# Designing a minibinder for a Thermomonospora FMN-binding protein

The target is a pyridoxamine 5'-phosphate oxidase-related FMN-binding protein from Thermomonospora.

Target sequence: MPSSLTVPDRFPAAADAPRRRIQRLRSAESLRLAGTSPLGRLVFNLYGVPTIRPVNHIVEGEDIIFRTHGDSAVVEALGTGEMLVAYEVDHFDLDARLGWSVVINGTARRVLDVREAARYLALTDPWLDNGRDKNYVIRIRPKLVFGFQVVPDEE

Starting binder: NEIEDVIEIFAEEALEQLDELGPDNFEVFREAMRTAIRRIARAFGIELDDGFDFDDFDFDRFRDQ

This is the structural model for those sequences.
């Protein structure tokens, strides 16, 4: 009773379920990935309390740019100056259980220069410039960029 | 176990950055890390057990050279 009984012993322990590893990302790749996923979570202090708000952003150069309403919690916390913030953006493929996450620490401020603000408004909504030039444009200048990626343990 | 690997990497990063962040910005960074960890756990279908509390995480033990 030879042949068919020998095959199961050759199966590599299929306990080799796809292995994954975590890889640190360089700052430039972290920012590039952050630009591919438009929803992030802004963390800032509002009256001494860490507060989280979702925002839609773009990455422009090395900066994170988003728009918000003038009565938002972000604008209330920011006032007329700069504030220290954190920003989290990620993307995970739930089926593959692979993905990446980026946490940025930096300073947020309102873009007050008219030409600069107009440029960002065009970049964030190039098809719908329909009188929303009153929107508040916020720029985060990263100081620290931390990113990681979950990848297949190749080979 | 992947969530433990993620937490360890976050802790290492926090140690590397602690002197640069300062006390006020560290609290904001901690909350961002907590958010990221929870999102990763949810994405991987991992329930964070009752003993896990990132707010109680002792970052100081990673400063010991």
């Amino acid at each position: 009773m030879p042949s068919s009984l020998t095959v199961p012993d050759r199966f590599p322990a299929a306990a080799d379920a796809p292995r994954r590893r975590i890889q640190r990302l360089r700052s430039a790749e972290s920012l590039r990935l952050a630009g591919t996923s438009p929803l992030g979570r802004l963390v800032f202090n509002l009256y001494g309390v860490p507060t989280i708000r979702p925002v839609n952003h773009i990455v422009e150069g090395e900066d994170i740019i988003f728009r918000t309403h003038g009565d938002s919690a972000v604008v209330e916390a920011l006032g007329t100056g700069e504030m220290l913030v954190a920003y989290e953006v990620d993307h995970f493929d739930l089926d593959a259980r692979l993905g990446w996450s980026v946490v940025i620490n930096g300073t947020a401020r309102r873009v007050l220069d008219v030409r600069e603000a107009a440029r960002y408004l065009a970049l964030t909504d190039p098809w719908l410039d329909n009188g929303r030039d009153k929107n508040y444009v916020i720029r985060i200048r990263p100081k620290l960029v931390f990113g990681f990626q979950v990848v297949p343990d190749e080979e | 176990n992947e969530i433990e690997d993620v937490i360890e990497i976050f802790a290492e990063e926090a140690l590397e950055q602690l002197d640069e962040l300062g006390p006020d910005n560290f609290e904001v960074f901690r909350e961002a890390m907590r958010t990221a960890i929870r999102r990763i756990a949810r994405a991987f279908g991992i329930e964070l057990d009752d003993g896990f509390d990132f707010d109680d995480f002792d970052f100081d033990r990673f400063r010991d050279q």

All structures and binding effects here are computed rather than measured, so they may be mistaken.

## The Phe148 patch and the Leu144 edge

Round 1 changes binder isoleucine 40 to methionine, which outperforms the starting design in silico. Both side chains reach from helix 2 to the target's Phe92 and Phe148. Methionine is unbranched and flexible, so it may settle between those rings more comfortably. New contacts also appear elsewhere, including binder Ala32 against target Val103. The Met40 design becomes the running best.

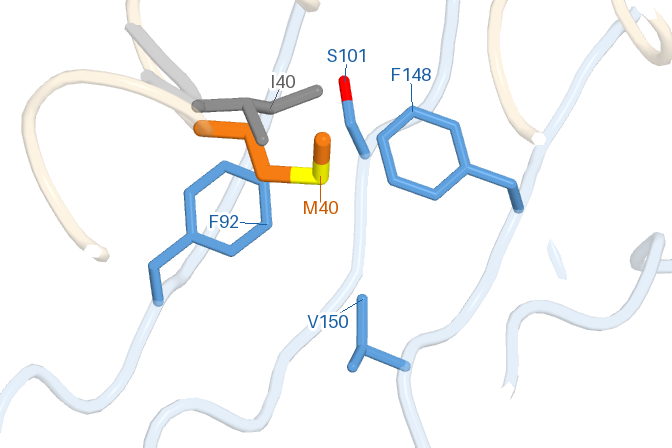
Isoleucine 40 to methionine beside target Phe92 and Phe148, with the old side chain gray, the new one orange and target residues blue. Only one of the repeated predictions is pictured each time, with dashes for its possible hydrogen bonds; the text follows the consensus of the predictions, so the two can differ.

Round 2 tries glutamate 20 to aspartate, and the swap is predicted to be tolerated, with no gain. Glu20, in binder helix 1, rests on the target's Leu144, while the shorter aspartate keeps the charge but has no lasting contact. That packing seems dispensable, and the running best stands.

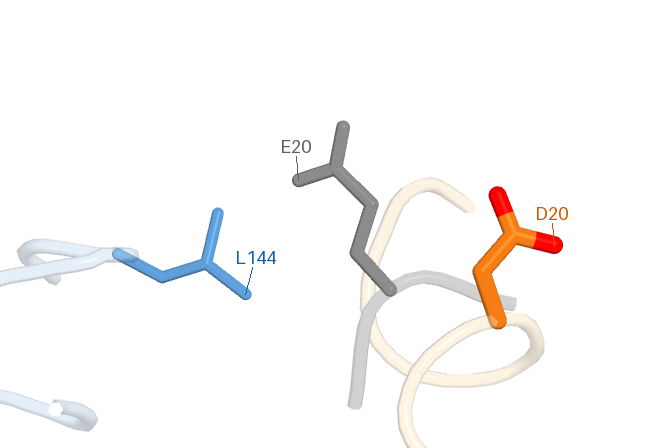
Glutamate 20 to aspartate near target Leu144.

In round 3, leucine 21 to alanine together with isoleucine 46 to methionine ranks worse. Binder Leu21 lies against target Leu144, which alanine only grazes. Met46, in a binder loop, reaches target Val7, where isoleucine had no regular partner. The binder also shifts, and helix 1 loses packing with the target's Ile22 and Arg24. Removing leucine's hydrophobic bulk is a plausible cause, but either swap could be responsible, and neither is kept.

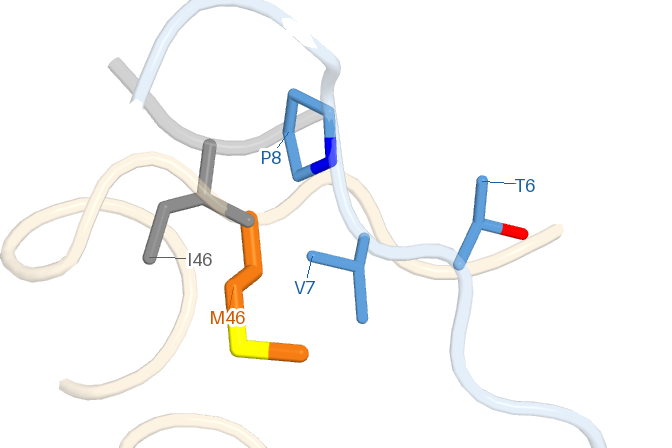
Isoleucine 46 to methionine near target Thr6, Val7 and Pro8, with the old binder laid onto the new pose.

## The helix faces along the target's strands

Round 4, alanine 32 to phenylalanine, underperforms in silico by a wide margin. Binder Ala32 sets its methyl group against target Val103, and with phenylalanine there the complex cannot be modelled with confidence. The likely explanation is that helix 2 lies too close to the strands to admit a ring. Alanine stays.

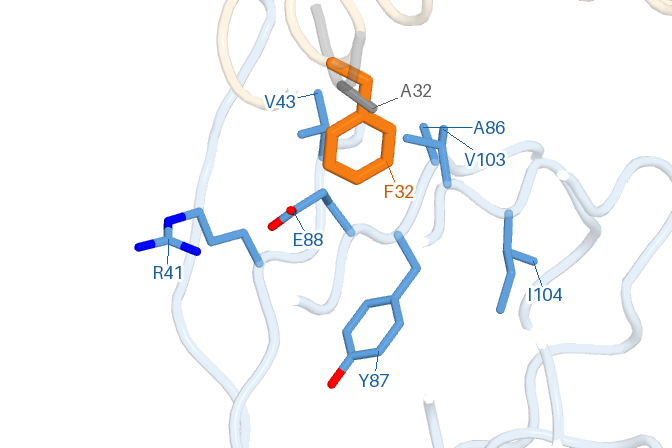
Alanine 32 to phenylalanine among target residues including Val43, Ala86, Glu88 and Val103.

Round 5 pairs valine 6 to glycine with glutamate 27 to leucine and ranks about level with the running best. Binder Val6 touches the target's Ile22 and Phe148, whereas glycine just brushes Ile22. Leu27 gives up the contact Glu27 had with target Pro50. Binder Ile3 and Ile7 now meet the target's Arg20 and Ile22 respectively, which may offset these losses and that of binder Glu2's salt bridge. Neither swap is adopted.

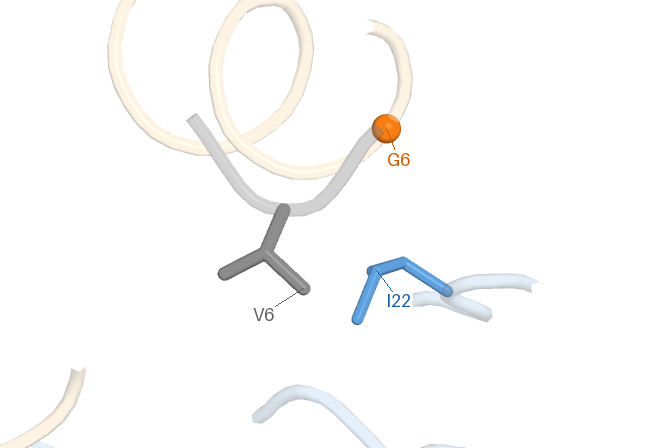
Valine 6 to glycine near target Ile22, with the old binder laid onto the new pose.

Threonine 35 to isoleucine, in round 6, makes no clear difference in silico. Binder Thr35 leans on the target's Arg41 and Glu88, and isoleucine keeps both while adding target Ile52. Farther along the helix, binder Ala43 loses target Leu94. Extra hydrophobic surface seems to earn little in this partly charged spot, and Thr35 remains.

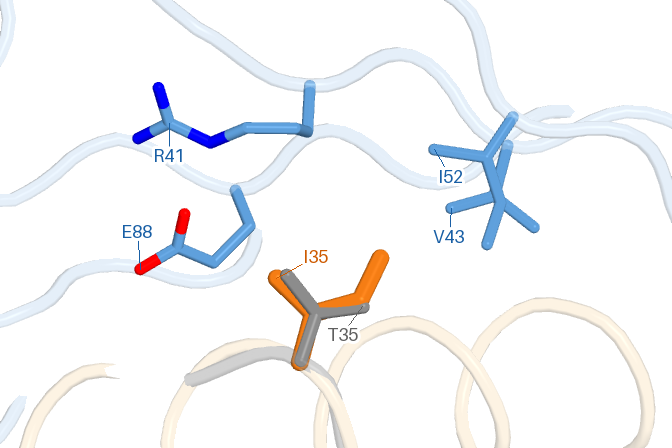
Threonine 35 to isoleucine beside target Arg41, Val43, Ile52 and Glu88.

Round 7 combines alanine 14 to glutamate with aspartate 24 to glutamate, and the ranking holds steady. Binder Ala14 hardly reaches target Phe146, while Glu14 forms a salt bridge with target Arg24. Binder position 24 stays at the fringe, near target Leu84. Meanwhile, binder Phe10 loses the target's Val103 and Phe148, so the new ion pair may come at a price in packing. The running best is unchanged.

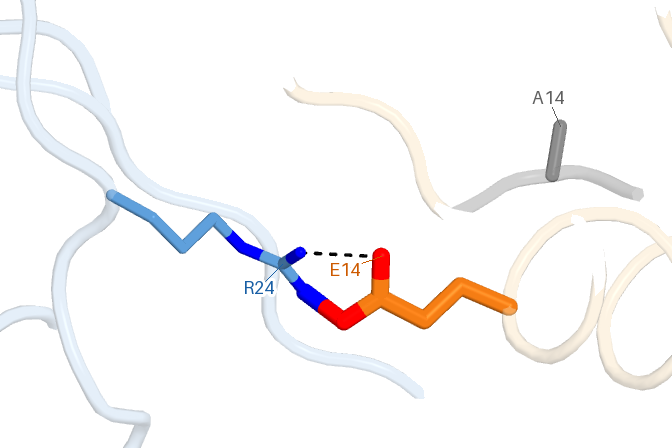
Alanine 14 to glutamate beside target Arg24, with the old binder laid onto the new pose.

## Around Leu84, Lys143 and Phe146

In round 8, asparagine 25 to glutamine plus valine 28 to leucine is predicted to be advantageous. Binder Asn25 touches target Leu84. Glutamine, longer by a methylene, keeps that contact, reaches target Asn105 and hydrogen bonds to the backbone of target Val85. Binder Leu28 retains valine's contacts with the target's Val43, Phe44 and Val85, and trades Ala86 for Leu84.

A backbone hydrogen bond next to hydrophobic packing is a sensible way to hold a strand, although the credit cannot be divided between the swaps. Both enter the running best.

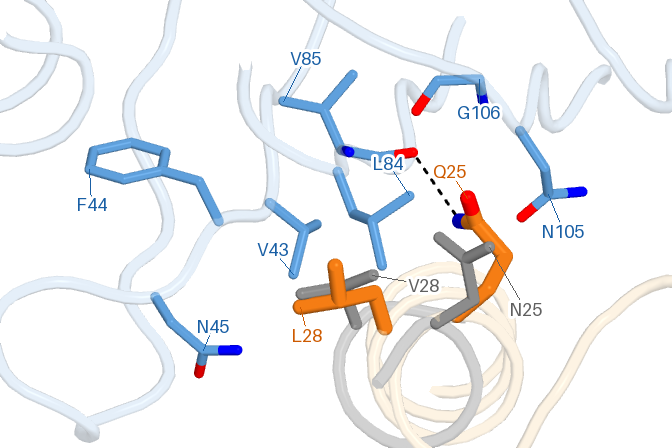
Valine 28 to leucine and asparagine 25 to glutamine near target Val43, Phe44, Leu84, Val85 and Asn105.

Round 9 makes the swap glutamate 20 to lysine, which ranks worse. In the running best, binder position 20 has a backbone hydrogen bond with target Lys143, and that bond survives, so the contacts do not explain the drop. A positive charge near the target's lysine may be unwelcome, which would fit aspartate being tolerated earlier. Glu20 is retained.

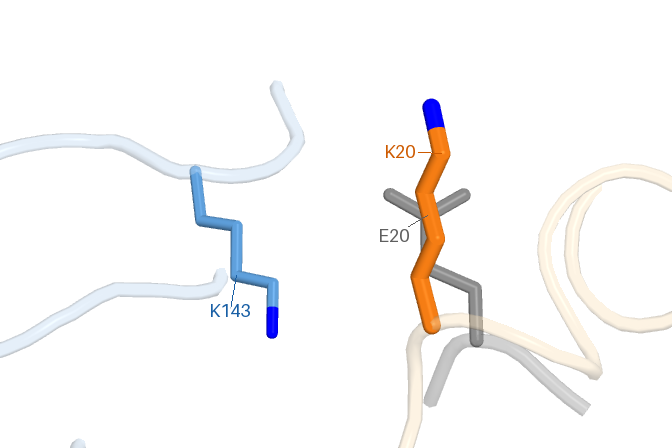
Glutamate 20 to lysine beside target Lys143.

Round 10 brings phenylalanine 10 to valine and aspartate 24 to glutamate, a pair that underperforms in silico. Binder Phe10 now only skims target Phe146, whereas valine packs against both Phe146 and Phe148. Binder Glu24 hydrogen bonds to target Asn45 and sits closer to Leu84. Despite these gains, binder Glu2 and Asp5 lose target Ile22, and binder Val6 loses Phe148. Helix 1 may be seated less well, and the pair is dropped.

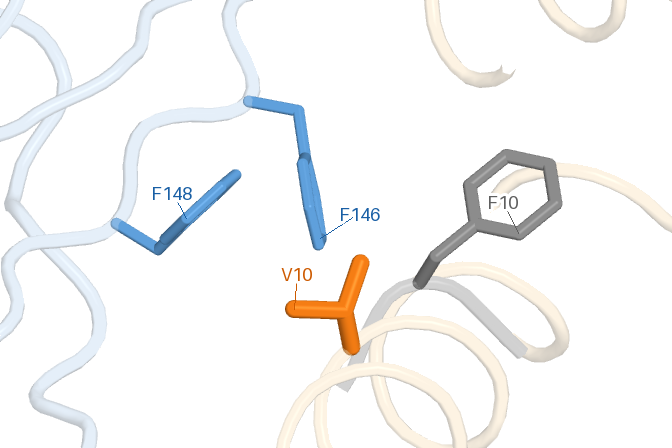
Phenylalanine 10 to valine beside target Phe146 and Phe148.

## The outer ends of the interface

Valine 6 to alanine, in round 11, is predicted to be severely damaging. Binder Val6 spans the target's Ile22 and Phe148, but alanine reaches only Ile22. The pose moves, binder Glu2 loses its salt bridge to target Arg20, and both Glu2 and Asp5 leave Ile22.

Side-chain size cannot be the whole story, since glycine was tolerated here in round 5. That design had a different background and a second swap, and its Ile3 and Ile7 picked up contacts. Val6 may therefore matter when its neighbors do not compensate, and it stays.

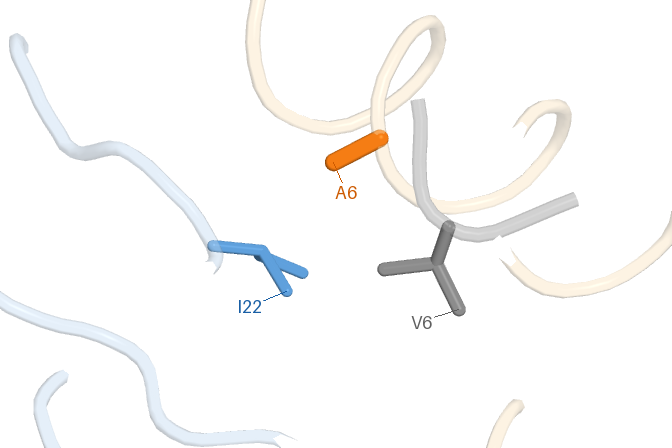
Valine 6 to alanine near target Ile22, with the old binder laid onto the new pose.

Round 12 changes methionine 33 to phenylalanine and phenylalanine 44 to histidine, and the design ranks far worse. Binder position 33 touches target Phe146 either way. Binder Phe44 nestles among the target's Phe92, Arg97, Leu98 and Val150, with a backbone hydrogen bond to Arg97. Of those contacts histidine keeps only the Arg97 packing, and it adds a hydrogen bond to target Arg20. A polar ring probably serves this largely hydrophobic patch poorly, though the extra bulk at position 33 could also contribute. Both swaps are discarded.

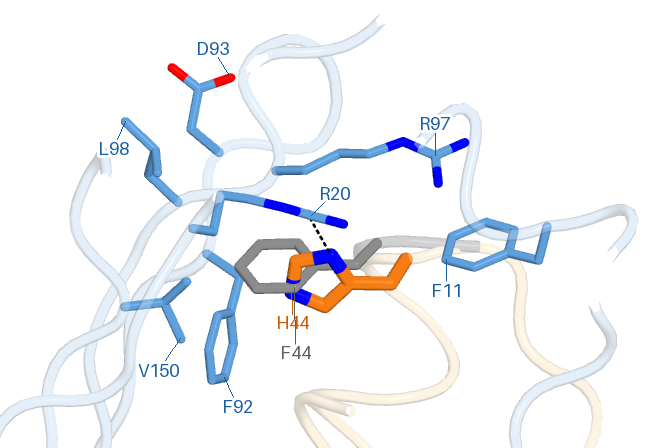
Phenylalanine 44 to histidine among target residues including Arg20, Phe92, Arg97, Leu98 and Val150.

## The Val43 patch and the interface margins

Round 13 tests aspartate 24 to glutamate alone, with an essentially neutral predicted effect. Binder Asp24 scarcely meets target Leu84, while glutamate rests on it and hydrogen bonds to target Asn45. Such a peripheral bond may be worth little more than the bonds to water it replaces. The result also points to Val10 as the likely liability in round 10. Asp24 stays.

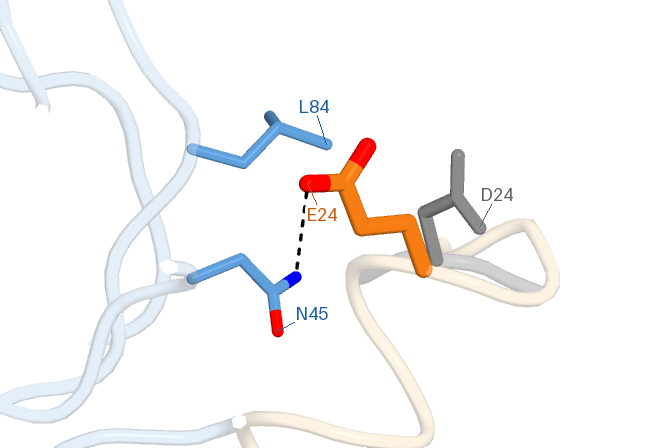
Aspartate 24 to glutamate beside target Asn45 and Leu84.

In round 14, glutamate 16 to arginine with leucine 28 to methionine ranks below the running best. Binder Glu16 is in marginal contact with target Arg24, and arginine has no stable partner. Binder Met28 touches the same target residues as leucine: Val43, Phe44, Leu84 and Val85. The cost could come from a positive charge near Arg24 or from a floppier side chain at position 28. Neither swap goes forward.

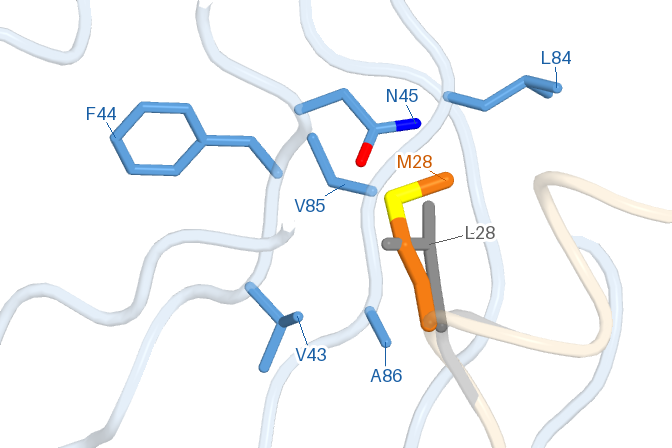
Leucine 28 to methionine beside target residues including Val43, Phe44, Leu84 and Val85.

Round 15, isoleucine 7 to leucine, is predicted to be damaging. Neither side chain makes sustained contact with the target, so the interface offers no explanation. Packing within the binder might be involved, and Ile7 is kept.

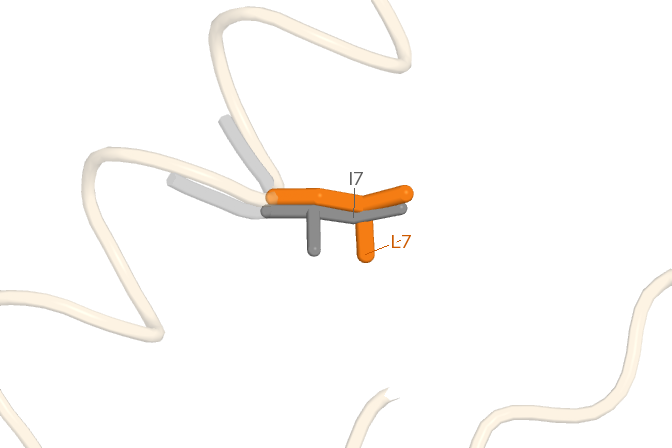
Isoleucine 7 to leucine, with no target residue close enough to be drawn.

With glutamate 31 to lysine and alanine 43 to glutamine, round 16 underperforms heavily in silico. Binder Lys31 packs against the target's Val43 and Pro50, where glutamate only grazed Val43. Binder position 43 touches target Phe92 before and after. The contacts thus leave the loss unexplained. The charge reversal, or a larger polar group against Phe92, could be responsible, and both swaps are set aside.

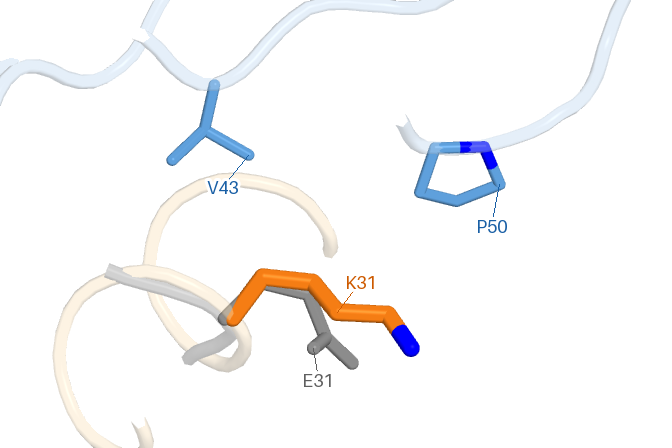
Glutamate 31 to lysine beside target Val43 and Pro50.

Round 17 swaps alanine 14 to serine, and the design ranks worse. Neither residue is in regular contact with the target, although binder Thr35 loses target Arg41 elsewhere. Serine favors helices less than alanine or the glutamate tolerated in round 7, so helix 1 may be less stable. Ala14 remains.

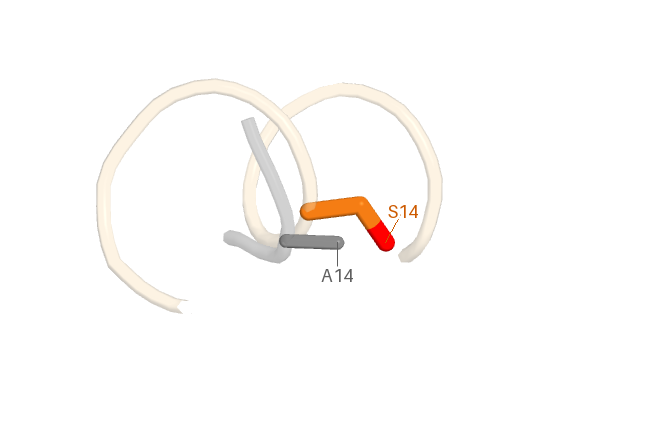
Alanine 14 to serine, with no target residue near enough to be shown.

## What this target wants from a binder

The overall best is the round 8 design, carrying isoleucine 40 to methionine, asparagine 25 to glutamine and valine 28 to leucine. It ranks far better than the start, and its interface is predicted with confidence.

Final binder: NEIEDVIEIFAEEALEQLDELGPDQFELFREAMRTAIRRMARAFGIELDDGFDFDDFDFDRFRDQ

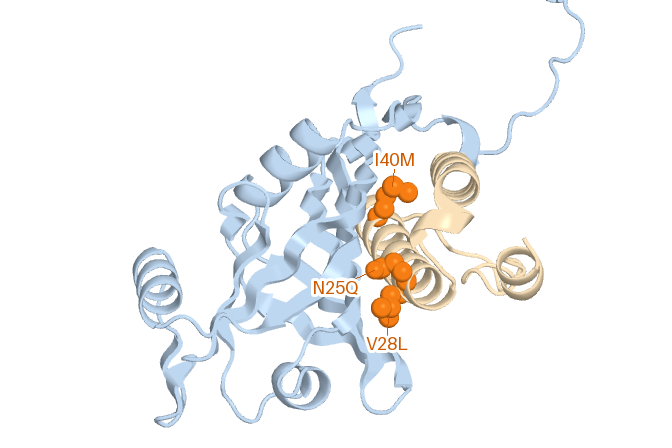
The whole final complex, with the target pale blue, the binder pale orange and side chains that differ from the start as orange spheres.

The predictions favor two helices laying mostly hydrophobic side chains across the target's strands. On binder helix 2, that means methionine at 40 against target Phe92 and Phe148, and a small residue at 32 over target Val103. They also favor Gln25 and Leu28 as a pair, combining a hydrogen bond to the target's Val85 backbone with packing around Val43 and Leu84. Binder Phe44 appears to anchor the far end near target Leu98 and Val150, though it was only changed in combination.

On helix 1, the favored design keeps Val6 against target Ile22 and Phe148, and Leu21 against target Leu144. Binder Glu2 and Glu13 supply acids for the target's Arg20 and Arg24. Ile7, Phe10 and Ala14 also seem worth preserving despite having little or no target contact.

The predictions argue against a bulky ring at binder position 32, alanine at 6 and lysine at 20. Positive charges at 16 and 31, and more polar residues at 43 and 44, are suspect, but each was tried only alongside another swap. Extra contacts at binder positions 24 and 35 bring no predicted benefit, so a new contact alone is not enough reason to keep a swap.